Student: The target is Immunity protein 53 of a polymorphic toxin system, from Bacteroidota: MKIFISPLAKPDWAVDKDVFIEALRTNWKEVIINKIEDESRKYSFTWSITQNDKDVLEGKLDKDGSTFVLESEDYLLLYKCSLYCREFMPSTAHIIFYDENYSFNLELNDKLSKKDFIDVL

The starting binder is a nanobody, numbered sequentially along its chain: QVQLQESGGGLVQPGGSLRLSCAASGTSSSLNFMGWYRQAPGKERELVASILLSGQLIYAESVEGRFTISRDNVKNTLYLQMNSLKPEDTAMYYCRDYTTQSWGQGTQVTVSS

Predicted starting complex, target first:
């Protein structure tokens, strides 16, 4: 499953990639992070979480610092990482998650249950 | 809007200690999501330590075990306790409020024999 996490409207803020990257390393010891320094590219960095030498989640942050892309077949991990990403965005922002075809969209906040998240996937 | 003022920088010998302060004032100042950054001459500004909204503390690998970030909500002040200082820690140190995306003016730390 590939999902997007973004504000409803173009924000005046950006996720601080330095604190996000260091927090990834703190929370996932085996995380692999690739920084993208070319500002013409769509994404500013990517990461991969591995378990038993297998990639179980891939993530990206867009160059503007407002949209995360997460991809995983582990729906519990996808939920946990979605809430984690949300923590780095302003609490006042209206953040949604949605799929590539926009077949669902739902607000992402600290009150979103695991069941409500997984049921839309 | 928040205003941030760093203090506590200075000249110290290797192995010494300093405590930096960041006084926050203005509307919406809560100290809940803040961090310390540093910039050495000719280098990009880099993360030193942060407090996340969850209360989790984040440290750059180069300072972990030597530096401690903390806050005092009564004084509305963010702190950075710096121990076992090295010449590589020489930089201008800035605090940041991630909620307002505000920066302080900086305080100089110089570690030299």
């Amino acid at each position: 499953m590939k999902i997007f996490i973004s504000p409803l409207a173009k924000p005046d803020w950006a996720v601080d990639k330095d604190v996000f990257i260091e927090a990834l390393r703190t929370n996932w010891k085996e995380v692999i992070i690739n920084k993208i320094e070319d500002e013409s590219r769509k994404y500013s960095f990517t990461w991969s979480i591995t378990q038993n030498d297998k990639d179980v989640l891939e993530g990206k942050l867009d160059k503007d610092g407002s949209t995360f892309v997460l991809e995983s077949e582990d729906y519990l991990l996808l939920y946990k990482c979605s809430l984690y990403c949300r923590e780095f965005m302003p609490s006042t922002a209206h953040i949604i998650f949605y799929d590539e075809n926009y077949s669902f969209n739902l607000e992402l906040n600290d009150k979103l249950s695991k069941k409500d998240f997984i049921d839309v996937l | 809007q928040v205003q941030l003022q760093e203090s506590g920088g200075g000249l110290v010998q290797p192995g010494g200690s300093l405590r930096l302060s960041c006084a926050a004032s203005g509307t919406s100042s809560s100290l809940n999501f803040m961090g310390w950054y540093r910039q050495a001459p000719g280098k990009e500004r880099e993360l030193v330590a942060s407090i996340l909204l969850s209360g989790q503390l984040i440290y750059a690998e180069s300072v972990e075990g030597r530096f401690t970030i903390s806050r005092d909500n009564v004084k509305n002040t963010l702190y950075l306790q710096m121990n076992s200082l090295k010449p590589e820690d020489t930089a201008m140190y800035y605090c940041r409020d991630y909620t307002t995306q505000s920066w302080g003016q900086g305080t100089q730390v110089t570690v030299s024999s």

Every structure and binding outcome here comes from computation rather than measurement.

If you tried S50G in the binder, what outcome for binding would you anticipate?

Tutor: A predicted decline. S50, in the binder's CDR2, only grazes the target's V19, yet with glycine there is no reliable bound arrangement. Such a light contact hardly explains that, though glycine may loosen the backbone. The starting design remains our template, the best so far.

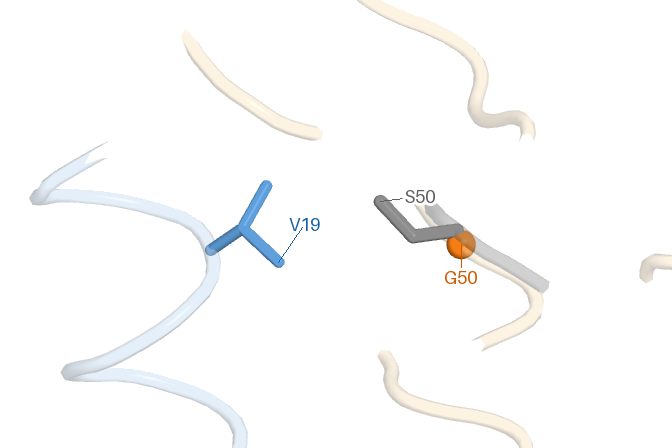
S50G beside target V19, with the old side chain in gray, the new in orange and target residues in blue. Throughout, dashed lines are the polar contacts of just the one model drawn; a bond that most other predictions lack is treated as absent in the text.

Student: Will T100S let the binder engage the target more strongly?

Tutor: No, about as strongly, by prediction. Neither threonine nor serine at this CDR3 position makes lasting contact with the target, so the lost methyl group seems to matter little. The template keeps T100.

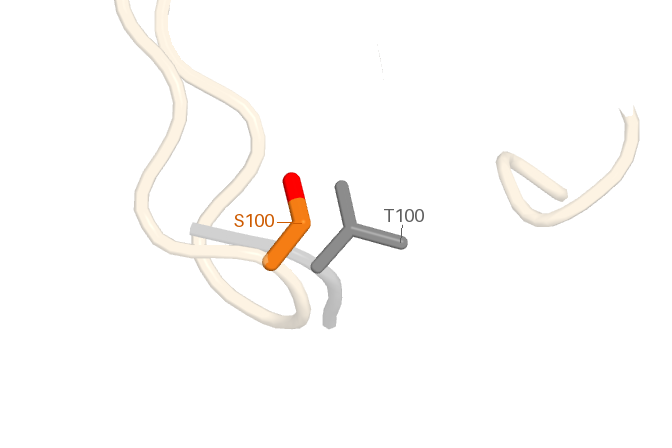
T100S, with no target residue near enough to be drawn.

Student: How would you characterise the impact of I58V on the bound state?

Tutor: The modelled bound state is destabilised. I58, in CDR2, lies against the target's helical residues E22, A23 and T26, whereas the valine variant has no dependable pose. Valine is a carbon shorter and may not reach that surface as well. I58 stays.

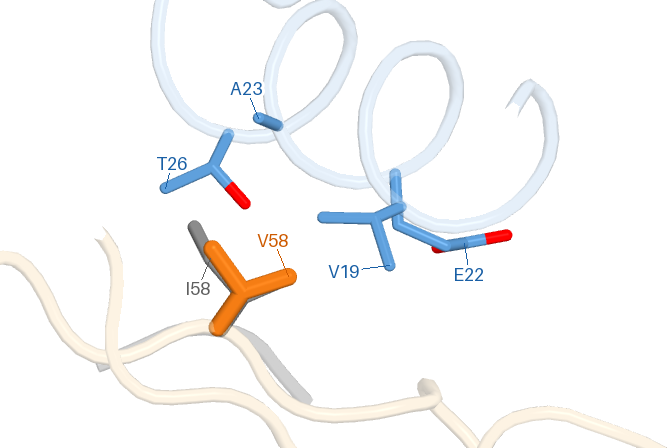
I58V with target V19, E22, A23 and T26.

Student: Would you label the L53Q variant as gain, loss, or neutral with respect to binding?

Tutor: A large predicted gain. L53, in CDR2, simply rests against target E87, while glutamine hydrogen-bonds to the backbone of E87 and M89. Its amide probably satisfies polar groups that leucine cannot. Nearby, the binder's L52 gains contact with target Y84, and its Q56 forms a hydrogen bond to that tyrosine. This variant becomes the template.

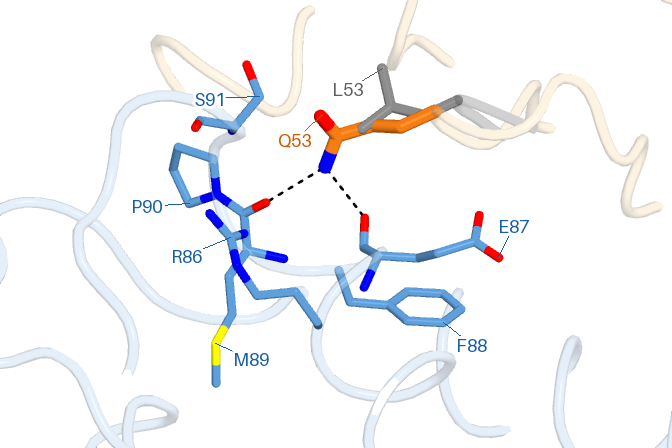
L53Q with the target stretch from R86 to S91.

Student: Does L52K leave binding intact?

Tutor: No, it severely impairs predicted binding. L52, in CDR2, nestles against the target's aromatic Y84 and F88, and lysine leaves the binder without a convincing placement. Burying a charge against those rings is probably costly. We keep L52.

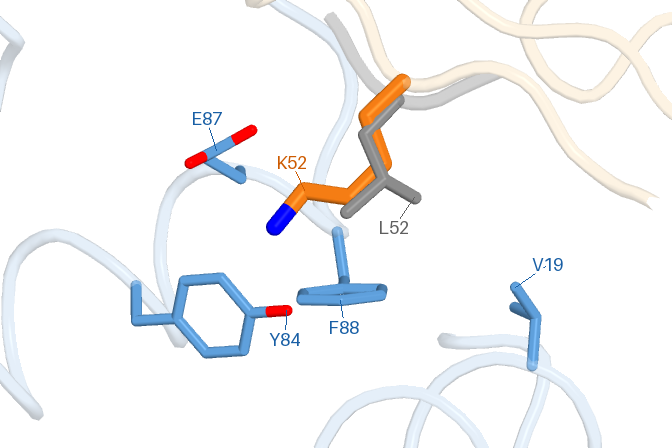
L52K laid onto the earlier design's pose, with target V19, Y84, E87 and F88.

Student: What's the likely effect of T99N?

Tutor: Likely a gain in binding, the predictions say. T99, in CDR3, just brushes target P90, but asparagine hydrogen-bonds to the backbone of S91, and the binder's Q53 now touches S91 too. The amide presumably reaches a partner that threonine's shorter side chain misses. The template now carries both L53Q and T99N.

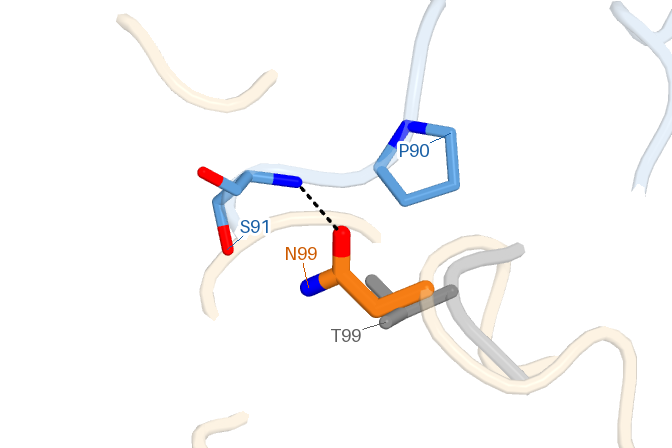
T99N with target P90 and S91.

Student: What would you anticipate for binding with L52F?

Tutor: A steep predicted decline. Leucine's fit against target Y84 and F88 gives way to an uncertain pose. Phenylalanine is hydrophobic too, so that property alone seems insufficient, and its broad, rigid ring may not fit. L52 is retained.

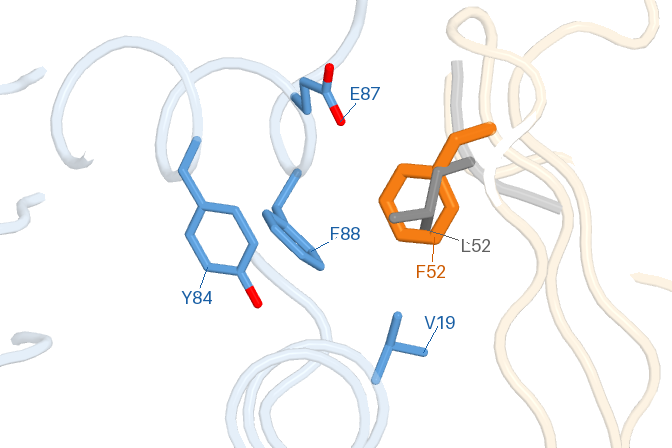
L52F with target V19, Y84, E87 and F88.

Student: Will I58S strengthen the binder's hold?

Tutor: No, the computed hold is far weaker. Serine only skims target E22, A23 and T26, which isoleucine covers. The binder's Q53 picks up contact with E87, but L52 leaves target Y84 and Y98 leaves target D16. A small polar side chain apparently supplies too little surface, so I58 remains.

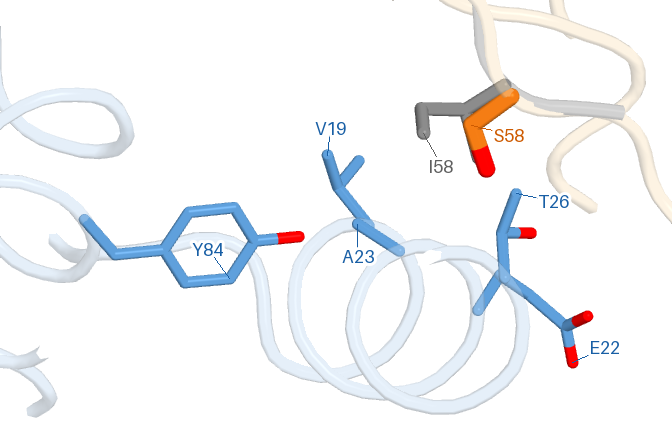
I58S with target V19, E22, A23, T26 and Y84.

Student: How does S50L affect the bound state?

Tutor: It is strongly destabilised in the prediction. Serine sits at the edge of contact with target V19, and with leucine no trustworthy pose emerges. A greasy partner for valine sounds attractive, but there may be too little room. The template is unchanged.

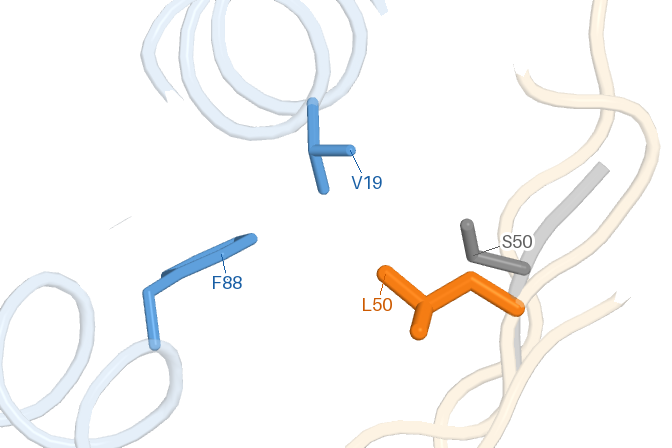
S50L with target V19 and F88.

Student: Is S50T a gain, a loss, or neutral?

Tutor: Neutral, as computed. Threonine meets target V19 more fully than serine does, while the binder's Q56 leans on Y84 and its N99 adds hydrogen bonding to S91. However, L47, I58 and Y98 lose touch with target E22, T26 and D16, respectively. The changes appear to cancel, and S50 stays.

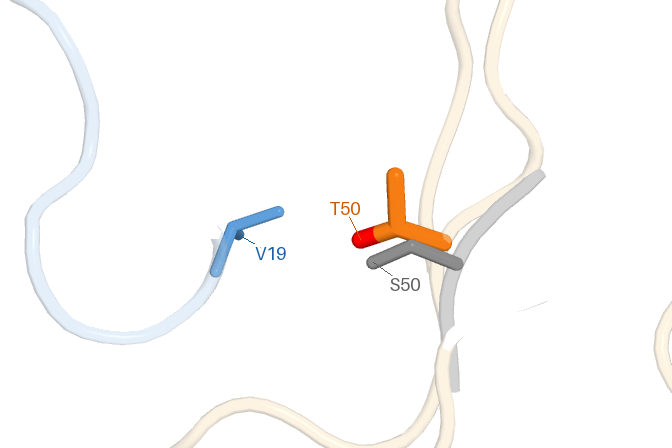
S50T with target V19.

Student: Does binding survive F33Y?

Tutor: Yes, predicted binding is essentially untouched. Either ring at this CDR1 position rests against target F88, and tyrosine's hydroxyl finds no new partner. The shared aromatic ring is probably what counts. We keep F33.

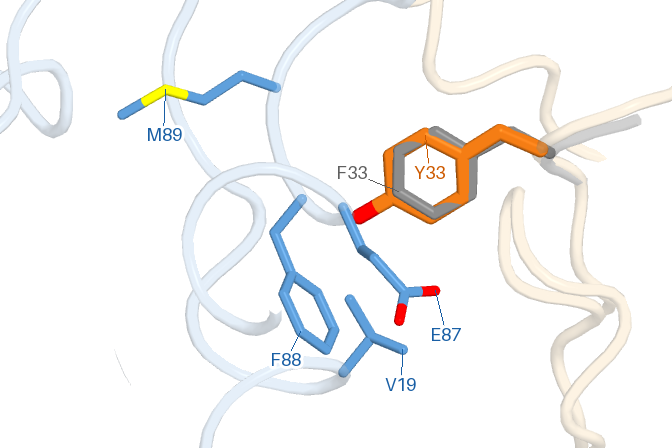
F33Y with target V19, E87, F88 and M89.

Student: What is I58M likely to do?

Tutor: Likely a large loss in modelled binding. Methionine still covers target E22, A23 and T26, and the binder's Q53 gains contact with E87. But target Y84 loses both its contact with L52 and its hydrogen bond with Q56. Perhaps the longer, unbranched side chain shifts CDR2 away from it. The template keeps I58.

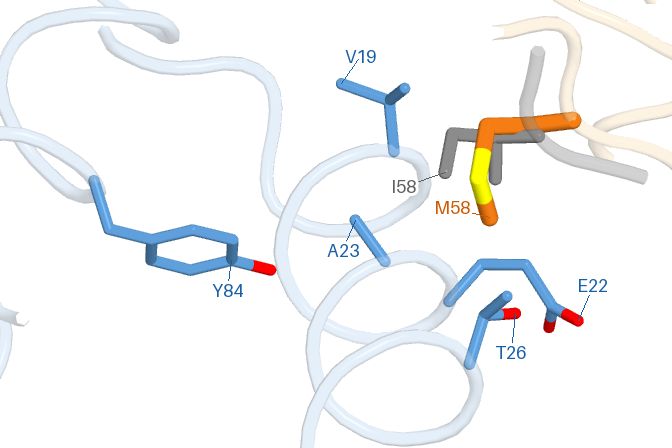
I58M with target V19, E22, A23, T26 and Y84.

Student: If you tried I58R, what would you expect?

Tutor: A sharp decline in predicted binding. Arginine might seem a natural partner for target E22, but isoleucine's contacts with E22, A23 and T26 give way to no credible pose. Together, the replacements here suggest a need for isoleucine's particular size and shape, so it stays.

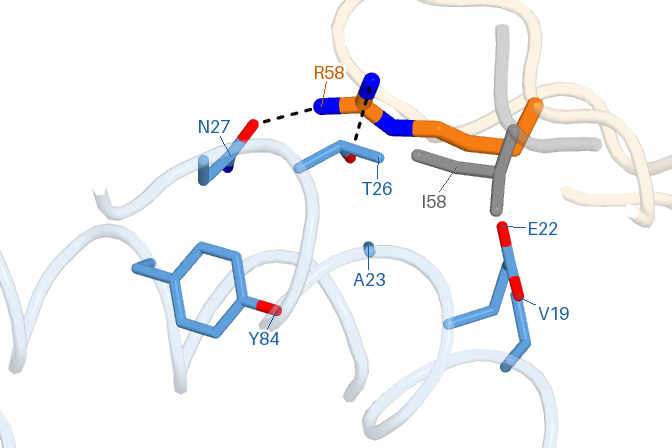
I58R with target V19, E22, A23, T26, N27 and Y84.

Student: Will F33P make the binder engage more strongly?

Tutor: No, much less strongly, according to the prediction. Proline loses phenylalanine's contact with target F88 and makes no stable substitute. Although the binder's N99 adds hydrogen bonding to S91, Q53 loses its bonds to the E87 and M89 backbone and its contact with S91. The ring may help position CDR2, or proline may distort the binder's backbone. F33 remains.

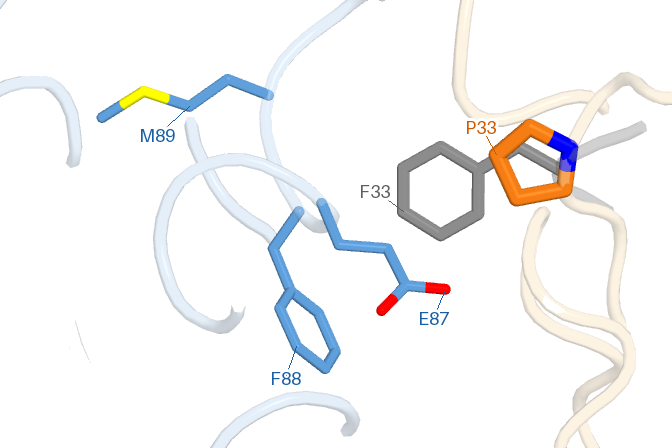
F33P with target E87, F88 and M89.

Student: What does N32K do to the bound state?

Tutor: The computed bound state is about as stable as before. N32, in CDR1, hardly reaches target S91, and lysine has no persistent target contact, so little seems to be at stake. The template keeps N32.

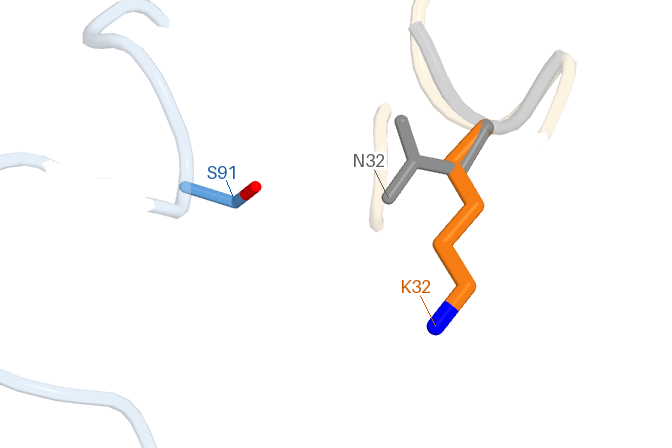
N32K with target S91.

Student: How would you label S50F: gain, loss, or neutral?

Tutor: A large predicted loss. Phenylalanine presses against target V19, which serine only grazes. The binder's F33 gains contact with M89, and its Y98 hydrogen-bonds to the backbone of A14 and D16. Yet Y98 leaves V19, and Q56 loses its hydrogen bond to Y84. The bulky ring probably forces a poorer arrangement despite the new contacts. S50 stays.

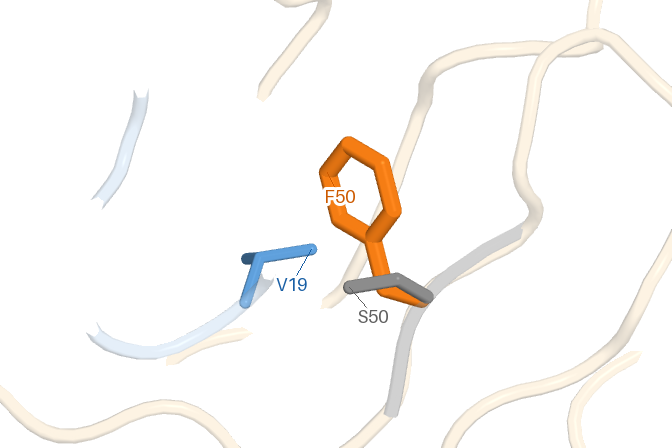
S50F with target V19.

Student: Which design comes out best overall?

Tutor: The template with L53Q and T99N, which has a confidently modelled interface and is predicted to bind far better than the start: QVQLQESGGGLVQPGGSLRLSCAASGTSSSLNFMGWYRQAPGKERELVASILQSGQLIYAESVEGRFTISRDNVKNTLYLQMNSLKPEDTAMYYCRDYNTQSWGQGTQVTVSS

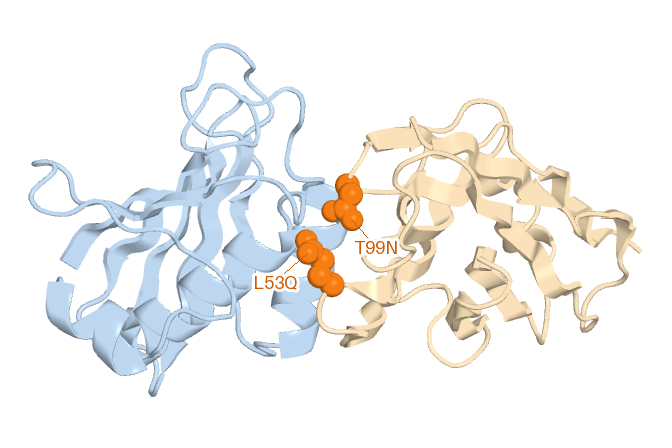
The whole final complex, with the target in pale blue, the binder in pale orange and the side chains that differ from the start as orange spheres.

Student: So what does this target want from a binder?

Tutor: The predictions favor amides at binder positions 53 and 99, where glutamine and asparagine reach the target backbone at E87, M89 and S91. They also favor closely fitted hydrophobic side chains: leucine at 52 against Y84 and F88, isoleucine at 58 against E22, A23 and T26, and phenylalanine or tyrosine at 33 against F88. Position 50, beside V19, suits a small serine or threonine.

Other modelled contacts are untested by replacement. The binder's Y37 hydrogen-bonds to target D16, R96 forms a salt bridge with it, and Y98 lies against D16 and V19. L47 covers D18, V19 and E22. S54 and Q56 hydrogen-bond to E87 and Y84, respectively, while Q101 bonds to the D12 backbone and touches W13.

The predictions argue against glycine or bulk at 50, lysine or phenylalanine at 52, shorter or longer side chains at 58, and proline at 33. The peripheral positions 32 and 100 tolerate the replacements tried, with no expected benefit.